The target, a toxin from Flavobacteriaceae (possibly a single domain of it): MSKYVLAQEAENDIEEIFEFGEYKFGKAQAISYLIQMEEYFVLLAENPGIGKKRNEIKEGLFSLPYVSHIIFYRILENHIRIVRVLYGGRDLVRFLK

The starting binder, a nanobody: EVQLVESGGGLVQPGGSLTLSCAASGSTDNIIYSAWYRQAPGKKRELVAGINADDDTNYADSVKGRFTISRDNAKNSVYLQMNSLRAEDTAVYYCAVILGLAPKLMHWGQGTLVTVSS

The site combines a helical patch of the target (Tyr40, Leu43, Gly49, Ile50) with loop residues (Asn47, Gly51, Lys52, Val67) and a nearby strand. Residues are numbered sequentially along each chain, not by an antibody scheme.

All three of the nanobody's binding loops take part. In CDR1, Ile32 and Tyr33 rest on target Ile50. In CDR2, Asn52 hydrogen-bonds to the target backbone and Asp54 meets target Lys52. In CDR3, Ile98 and Leu105 cover target Leu43, while the backbones of Leu101 and Ala102 hydrogen-bond to target Tyr40 and Gln36, respectively. Framework Tyr37 adds a hydrogen bond to target Asn47.

Every structure and binding effect here is computed rather than measured. Each round makes replacements in the incumbent, the best binder so far, and is judged against it.

What does Asn52Ser + Asn58Leu, in CDR2, do to the starting design?

Prediction: The pair destabilizes the complex and is dropped. Binder Asn52 hydrogen-bonds to the backbone of target Gly49 and Gly51 and leans on Ile50, whereas binder Asn58 only grazes target Gly49. The variant cannot be placed reliably. Serine may be too short to keep those bonds, though neither replacement is tested alone.

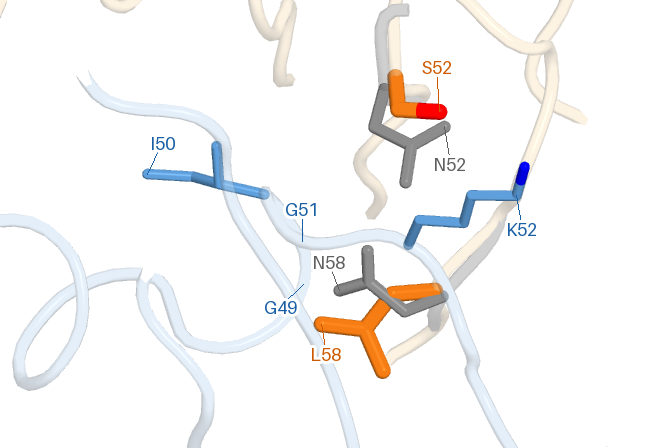
Asn52Ser + Asn58Leu laid onto the earlier pose, with old side chains gray, new ones orange and target Gly49, Ile50, Gly51 and Lys52 blue. Dashes in these pictures mark polar contacts in a single prediction; the text goes by what most predictions agree on, which may be fewer bonds.

How does Tyr33Thr + Leu101Ile fare?

Prediction: The complex is destabilized, so the start remains the incumbent. Binder Tyr33 spreads over target Asn47, Gly49 and Ile50, and binder Leu101 touches target Val67 besides bonding to Tyr40. No dependable pose emerges. Threonine probably covers less surface than the ring, and isoleucine's branching near the backbone could disturb CDR3.

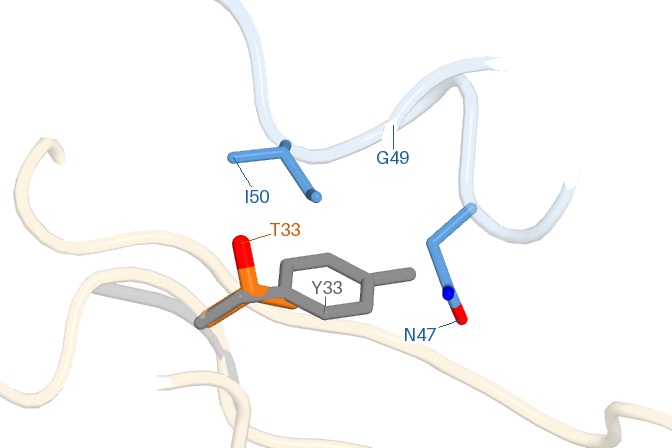
Tyr33Thr laid onto the earlier pose beside target Asn47, Gly49 and Ile50.

What follows from Asp56Glu + Ala102Ser, in CDR2 and CDR3?

Prediction: Together they greatly stabilize the complex, and both join the incumbent. Binder Asp56 hardly reaches target Lys52 and Lys53, but Glu56 lies against both and hydrogen-bonds to the Lys53 backbone. Binder Ser102 keeps alanine's backbone bond to target Gln36. The contacts suggest that a longer acidic side chain suits this positively charged loop, but a contribution from serine cannot be excluded.

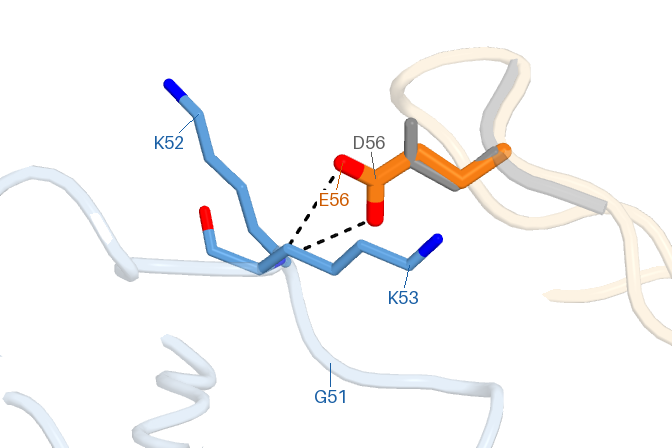
Asp56Glu with target Gly51, Lys52 and Lys53.

And Glu56Trp + Gly100Met?

Prediction: This round strongly destabilizes the complex, and neither replacement is kept. Tryptophan removes the binder's negative charge beside the target lysines, while methionine adds a side chain where CDR3 only brushes target Tyr40. Without a trustworthy model of the variant, the loss cannot be assigned to either.

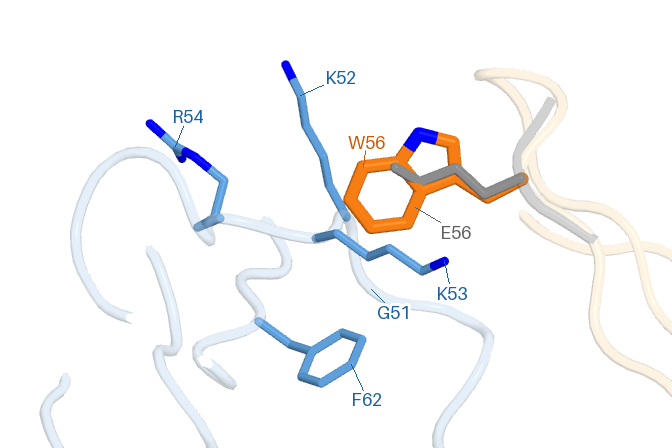
Glu56Trp laid onto the earlier pose near target Lys52, Lys53, Arg54 and Phe62.

What is the effect of Ile98Met in CDR3?

Prediction: It destabilizes the complex, so Ile98 stays. Methionine keeps contact with target Leu43 and Ile50 and trades Asn47 for Tyr40, while binder Met106 also reaches target Leu43. These contacts do not explain the loss. Holding a more flexible side chain in place is one possible cost.

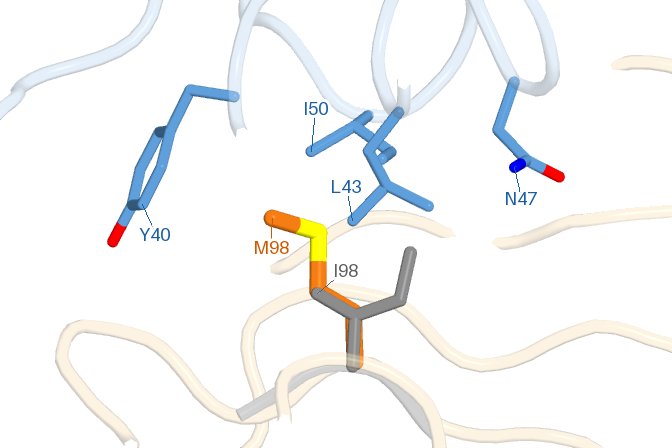
Ile98Met among target Tyr40, Leu43, Asn47 and Ile50.

How does the complex respond to Asp54Tyr in CDR2?

Prediction: It is stabilized, and Tyr54 is carried forward. Both residues sit against target Lys52, so the partner is unchanged. Lysine has a long hydrocarbon stem beneath its charged tip, and an aromatic ring plausibly covers that stem better than a short carboxylate does.

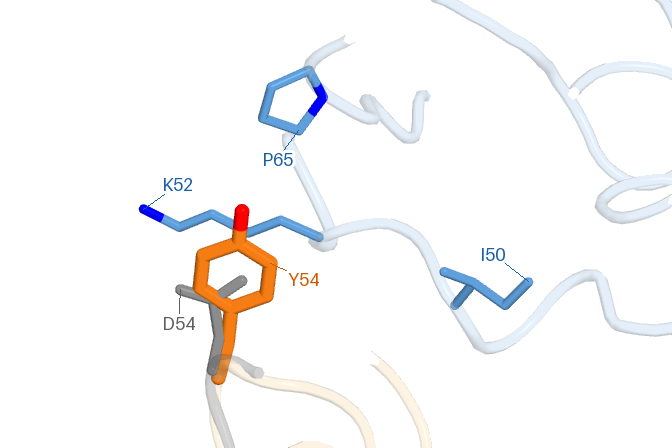
Asp54Tyr with target Ile50, Lys52 and Pro65.

What about Ile32Met in CDR1?

Prediction: Methionine here destabilizes the complex and is set aside. It rests on target Ile50 as isoleucine does, but CDR3 contacts shift: binder Leu101 leans on target Tyr40 instead of Tyr66, its partner in the incumbent, and binder Leu105 loses Tyr40. The longer side chain may alter how the whole nanobody sits.

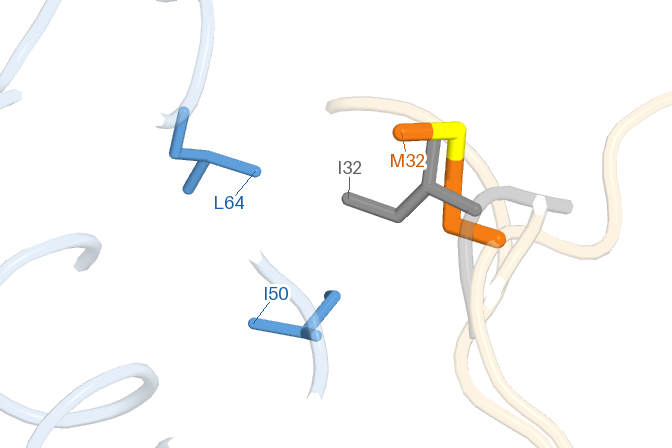
Ile32Met beside target Ile50 and Leu64.

What happens with Tyr54Gly + Leu105Ile?

Prediction: A large destabilization results, leaving the incumbent unchanged. Glycine removes the ring that covers target Lys52, and isoleucine reshapes the CDR3 side chain lying on target Tyr40 and Leu43. The variant's placement is uncertain, but weakening separate parts of the interface at once could account for the result.

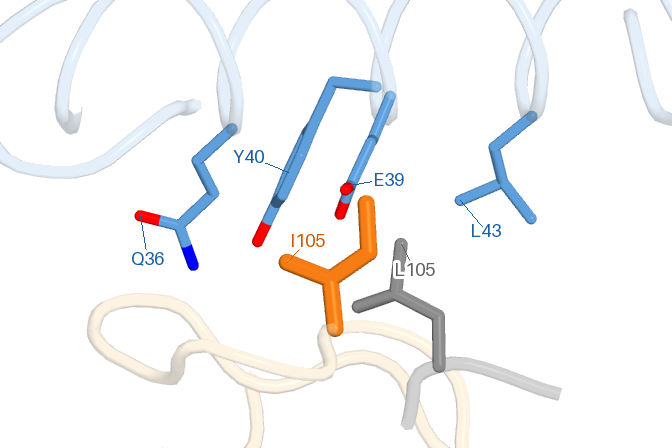
Leu105Ile with target Gln36, Glu39, Tyr40 and Leu43.

What does Leu105Ile do alone?

Prediction: It destabilizes the complex, and Leu105 is retained. Isoleucine makes no lasting contact with the target, giving up Tyr40 and Leu43. Binder Ile98 also loses target Leu43, and binder Leu101 loses target Tyr66. Since leucine and isoleucine are isomers, shape seems to matter here. The larger loss in the previous round suggests that Gly54 does additional harm.

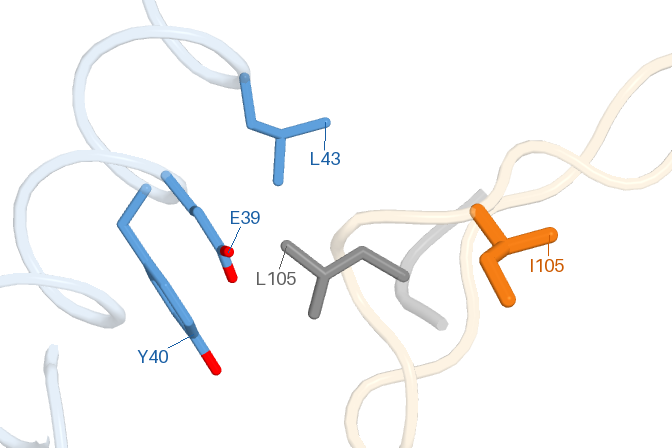
Leu105Ile near target Glu39, Tyr40 and Leu43.

Where does Ile32Val + Leu101Trp lead?

Prediction: The combination markedly destabilizes the complex and is discarded. The shorter Val32 only skims target Ile50. Binder Trp101 keeps the backbone bond to target Tyr40 but leaves Tyr66 to lie against Tyr40, Ile50, Leu64 and Pro65. Binder Pro103 gains target Leu43, while binder Leu105 loses both Tyr40 and Leu43. The large ring may win its contacts by displacing CDR3, though valine could share the blame.

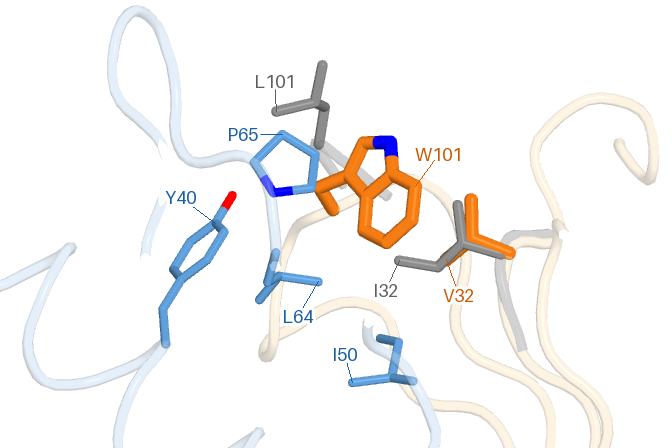
Ile32Val + Leu101Trp with target Tyr40, Ile50, Leu64 and Pro65, the old binder laid onto the new pose.

How does Tyr54Pro compare with the incumbent?

Prediction: Proline strongly destabilizes the complex and is rejected. It still touches target Lys52, and binder Leu105 even gains target Glu39, so the contacts offer little explanation. Proline restricts the backbone and lacks an amide hydrogen, which may strain CDR2 on top of removing the aromatic surface.

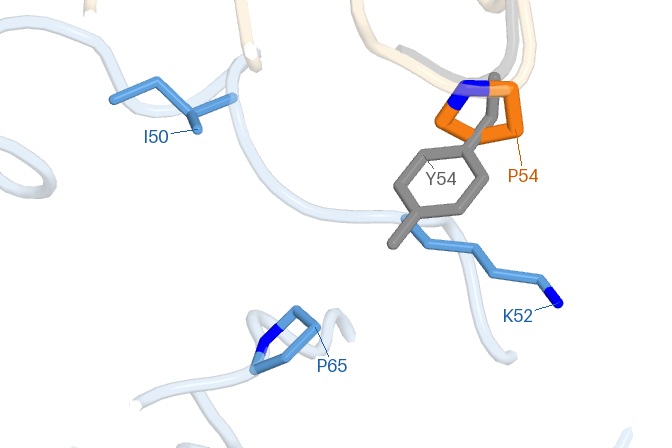
Tyr54Pro beside target Ile50, Lys52 and Pro65.

And Asn52Pro, in the same loop?

Prediction: The complex is severely destabilized, so Asn52 remains. No reliable bound arrangement is found. Proline cannot donate hydrogen bonds as asparagine can, so it probably gives up the links to the backbone of target Gly49 and Gly51, and it may also distort the loop.

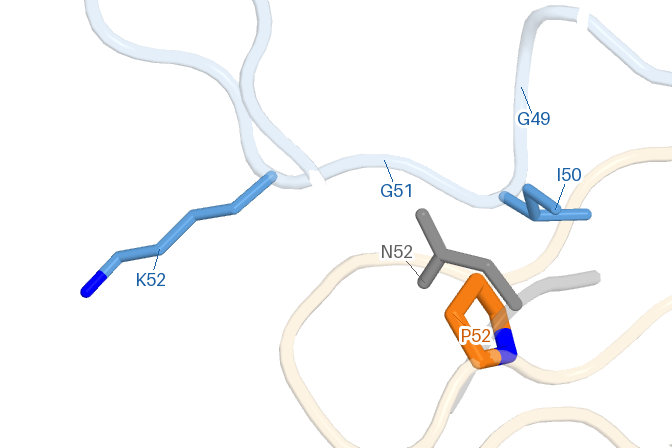
Asn52Pro with target Gly49, Ile50, Gly51 and Lys52.

What comes of Tyr54Ala?

Prediction: Alanine destabilizes the complex, and the incumbent keeps Tyr54. The methyl group scarcely reaches target Lys52, and binder Ile98 loses touch with target Asn47. This supports the idea that position 54 benefits from a broad surface against the lysine.

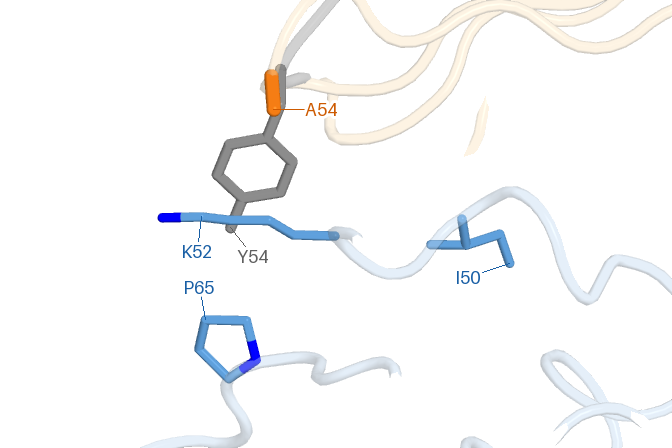
Tyr54Ala near target Ile50, Lys52 and Pro65.

What does Leu101Arg + Leu105Ile do in CDR3?

Prediction: These replacements destabilize the complex and are not adopted. Neither new residue holds a steady contact, so the leucines' links to target Tyr40, Leu43 and Tyr66 disappear. Instead, binder Pro103 meets target Tyr40 and binder Lys104 forms a salt bridge with target Glu39. That charge pair apparently cannot make up for the lost hydrophobic contacts and backbone bond.

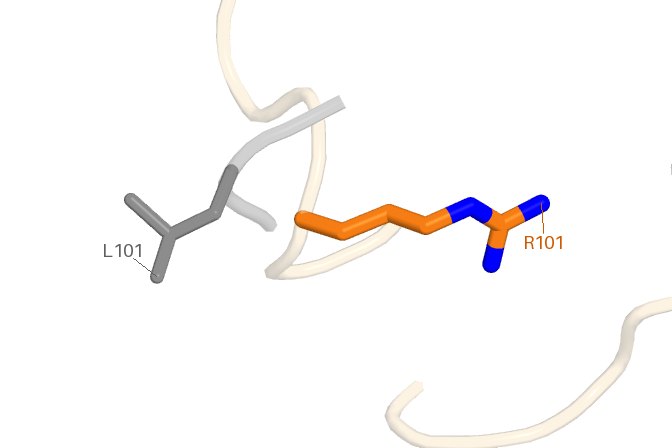
Leu101Arg, the old binder laid onto the new pose, with no target residue close enough to draw.

How does Ile98Val + Gly100Tyr turn out?

Prediction: The pair stabilizes the complex, and the variant becomes the incumbent. Binder Val98 keeps target Leu43 but releases Asn47 and Ile50. Where glycine only brushes target Tyr40, binder Tyr100 settles against target Tyr40 and Pro65 and hydrogen-bonds to the backbone of Val67. The ring's new contacts are a plausible source of the gain, but this round does not separate them from valine's effect.

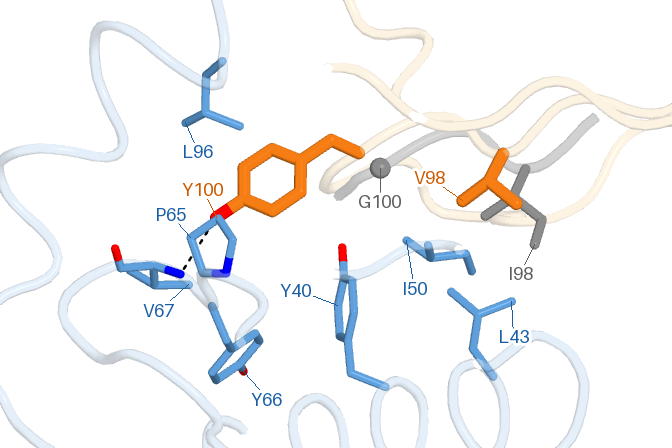
Ile98Val + Gly100Tyr among target Tyr40, Leu43, Ile50, Pro65 and Val67.

What changes with Glu56Met in CDR2?

Prediction: The replacement destabilizes the complex, so Glu56 is kept. Methionine still lies along target Lys53 but loses the hydrogen bond to its backbone. As the side chains have similar reach, glutamate's charged, hydrogen-bonding tip seems to make the difference.

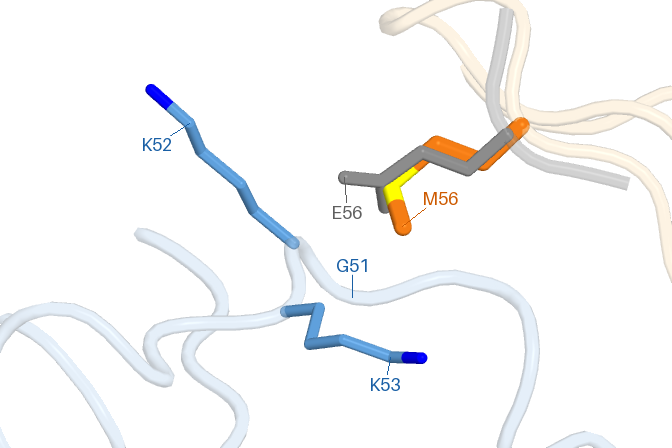
Glu56Met with target Gly51, Lys52 and Lys53.

What is the outcome of Tyr100Arg in CDR3?

Prediction: Arginine destabilizes the complex, and Tyr100 stays. The new side chain makes only glancing contact with target Tyr40, losing Pro65 and the bond to Val67. With Val98 held constant, this points to a contribution from tyrosine itself, whose ring probably suits this largely nonpolar patch better than a flexible, charged chain.

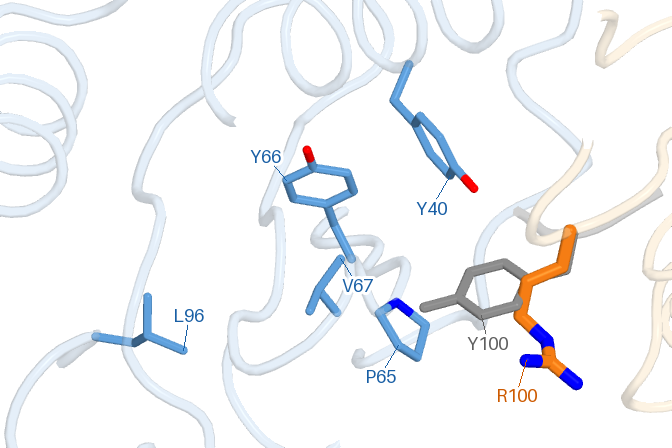
Tyr100Arg near target Tyr40, Pro65, Tyr66 and Val67.

How does Tyr33Trp in CDR1 fare?

Prediction: Tryptophan stabilizes the complex and enters the incumbent. It stays on target Gly49 and Ile50 while giving up Asn47, so no new partner explains the gain. Glycine leaves the target backbone exposed, and the wider ring may cover that surface more fully.

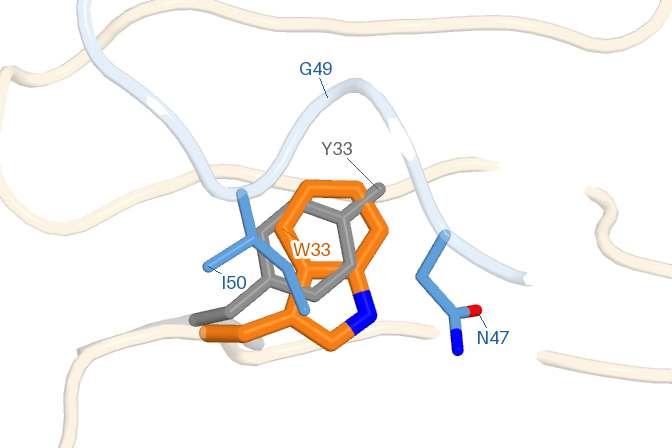
Tyr33Trp beside target Asn47, Gly49 and Ile50.

The best design overall carries Tyr33Trp + Asp54Tyr + Asp56Glu + Ile98Val + Gly100Tyr + Ala102Ser. Together these are predicted to stabilize the complex greatly relative to the start, and the interface is modelled with confidence.

Its sequence: EVQLVESGGGLVQPGGSLTLSCAASGSTDNIIWSAWYRQAPGKKRELVAGINAYDETNYADSVKGRFTISRDNAKNSVYLQMNSLRAEDTAVYYCAVVLYLSPKLMHWGQGTLVTVSS

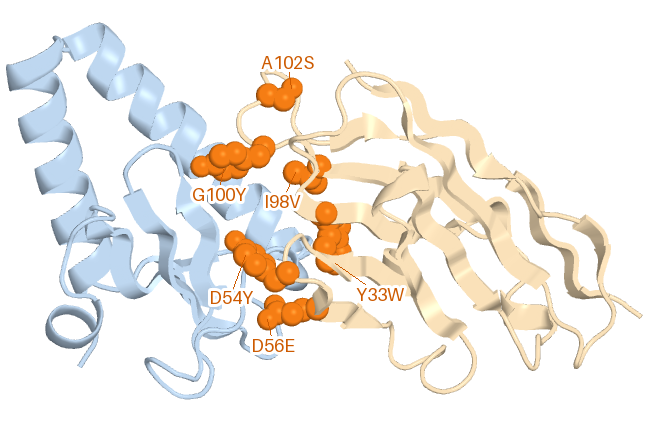
The whole final complex, with the target pale blue, the binder pale orange and side chains that differ from the start as orange spheres.

What does this target want from a binder?

The predictions favor hydrophobic cover around target Gly49 and Ile50, supplied by isoleucine at binder position 32 and a large aromatic ring at 33, while framework Tyr37 bonds to target Asn47. Along the adjoining target loop, they favor binder Asn52 for backbone hydrogen bonds, Tyr54 against target Lys52, and Glu56 for reaching the backbone of target Lys53. In CDR3, they favor Tyr100, which joins ring contact with a hydrogen bond, and leucines at 101 and 105 around target Tyr40. Binder Val98, on target Leu43, and Ser102 arrive only in pairs, so their own value is unknown.

The predictions argue against proline at binder positions 52 and 54, very small residues at 54, methionine at 32, 56 or 98, arginine at 100 and isoleucine at 105. They also caution against judging a replacement by its new contacts alone, since variants that gain contacts while dislodging Leu105 are modelled as less stable.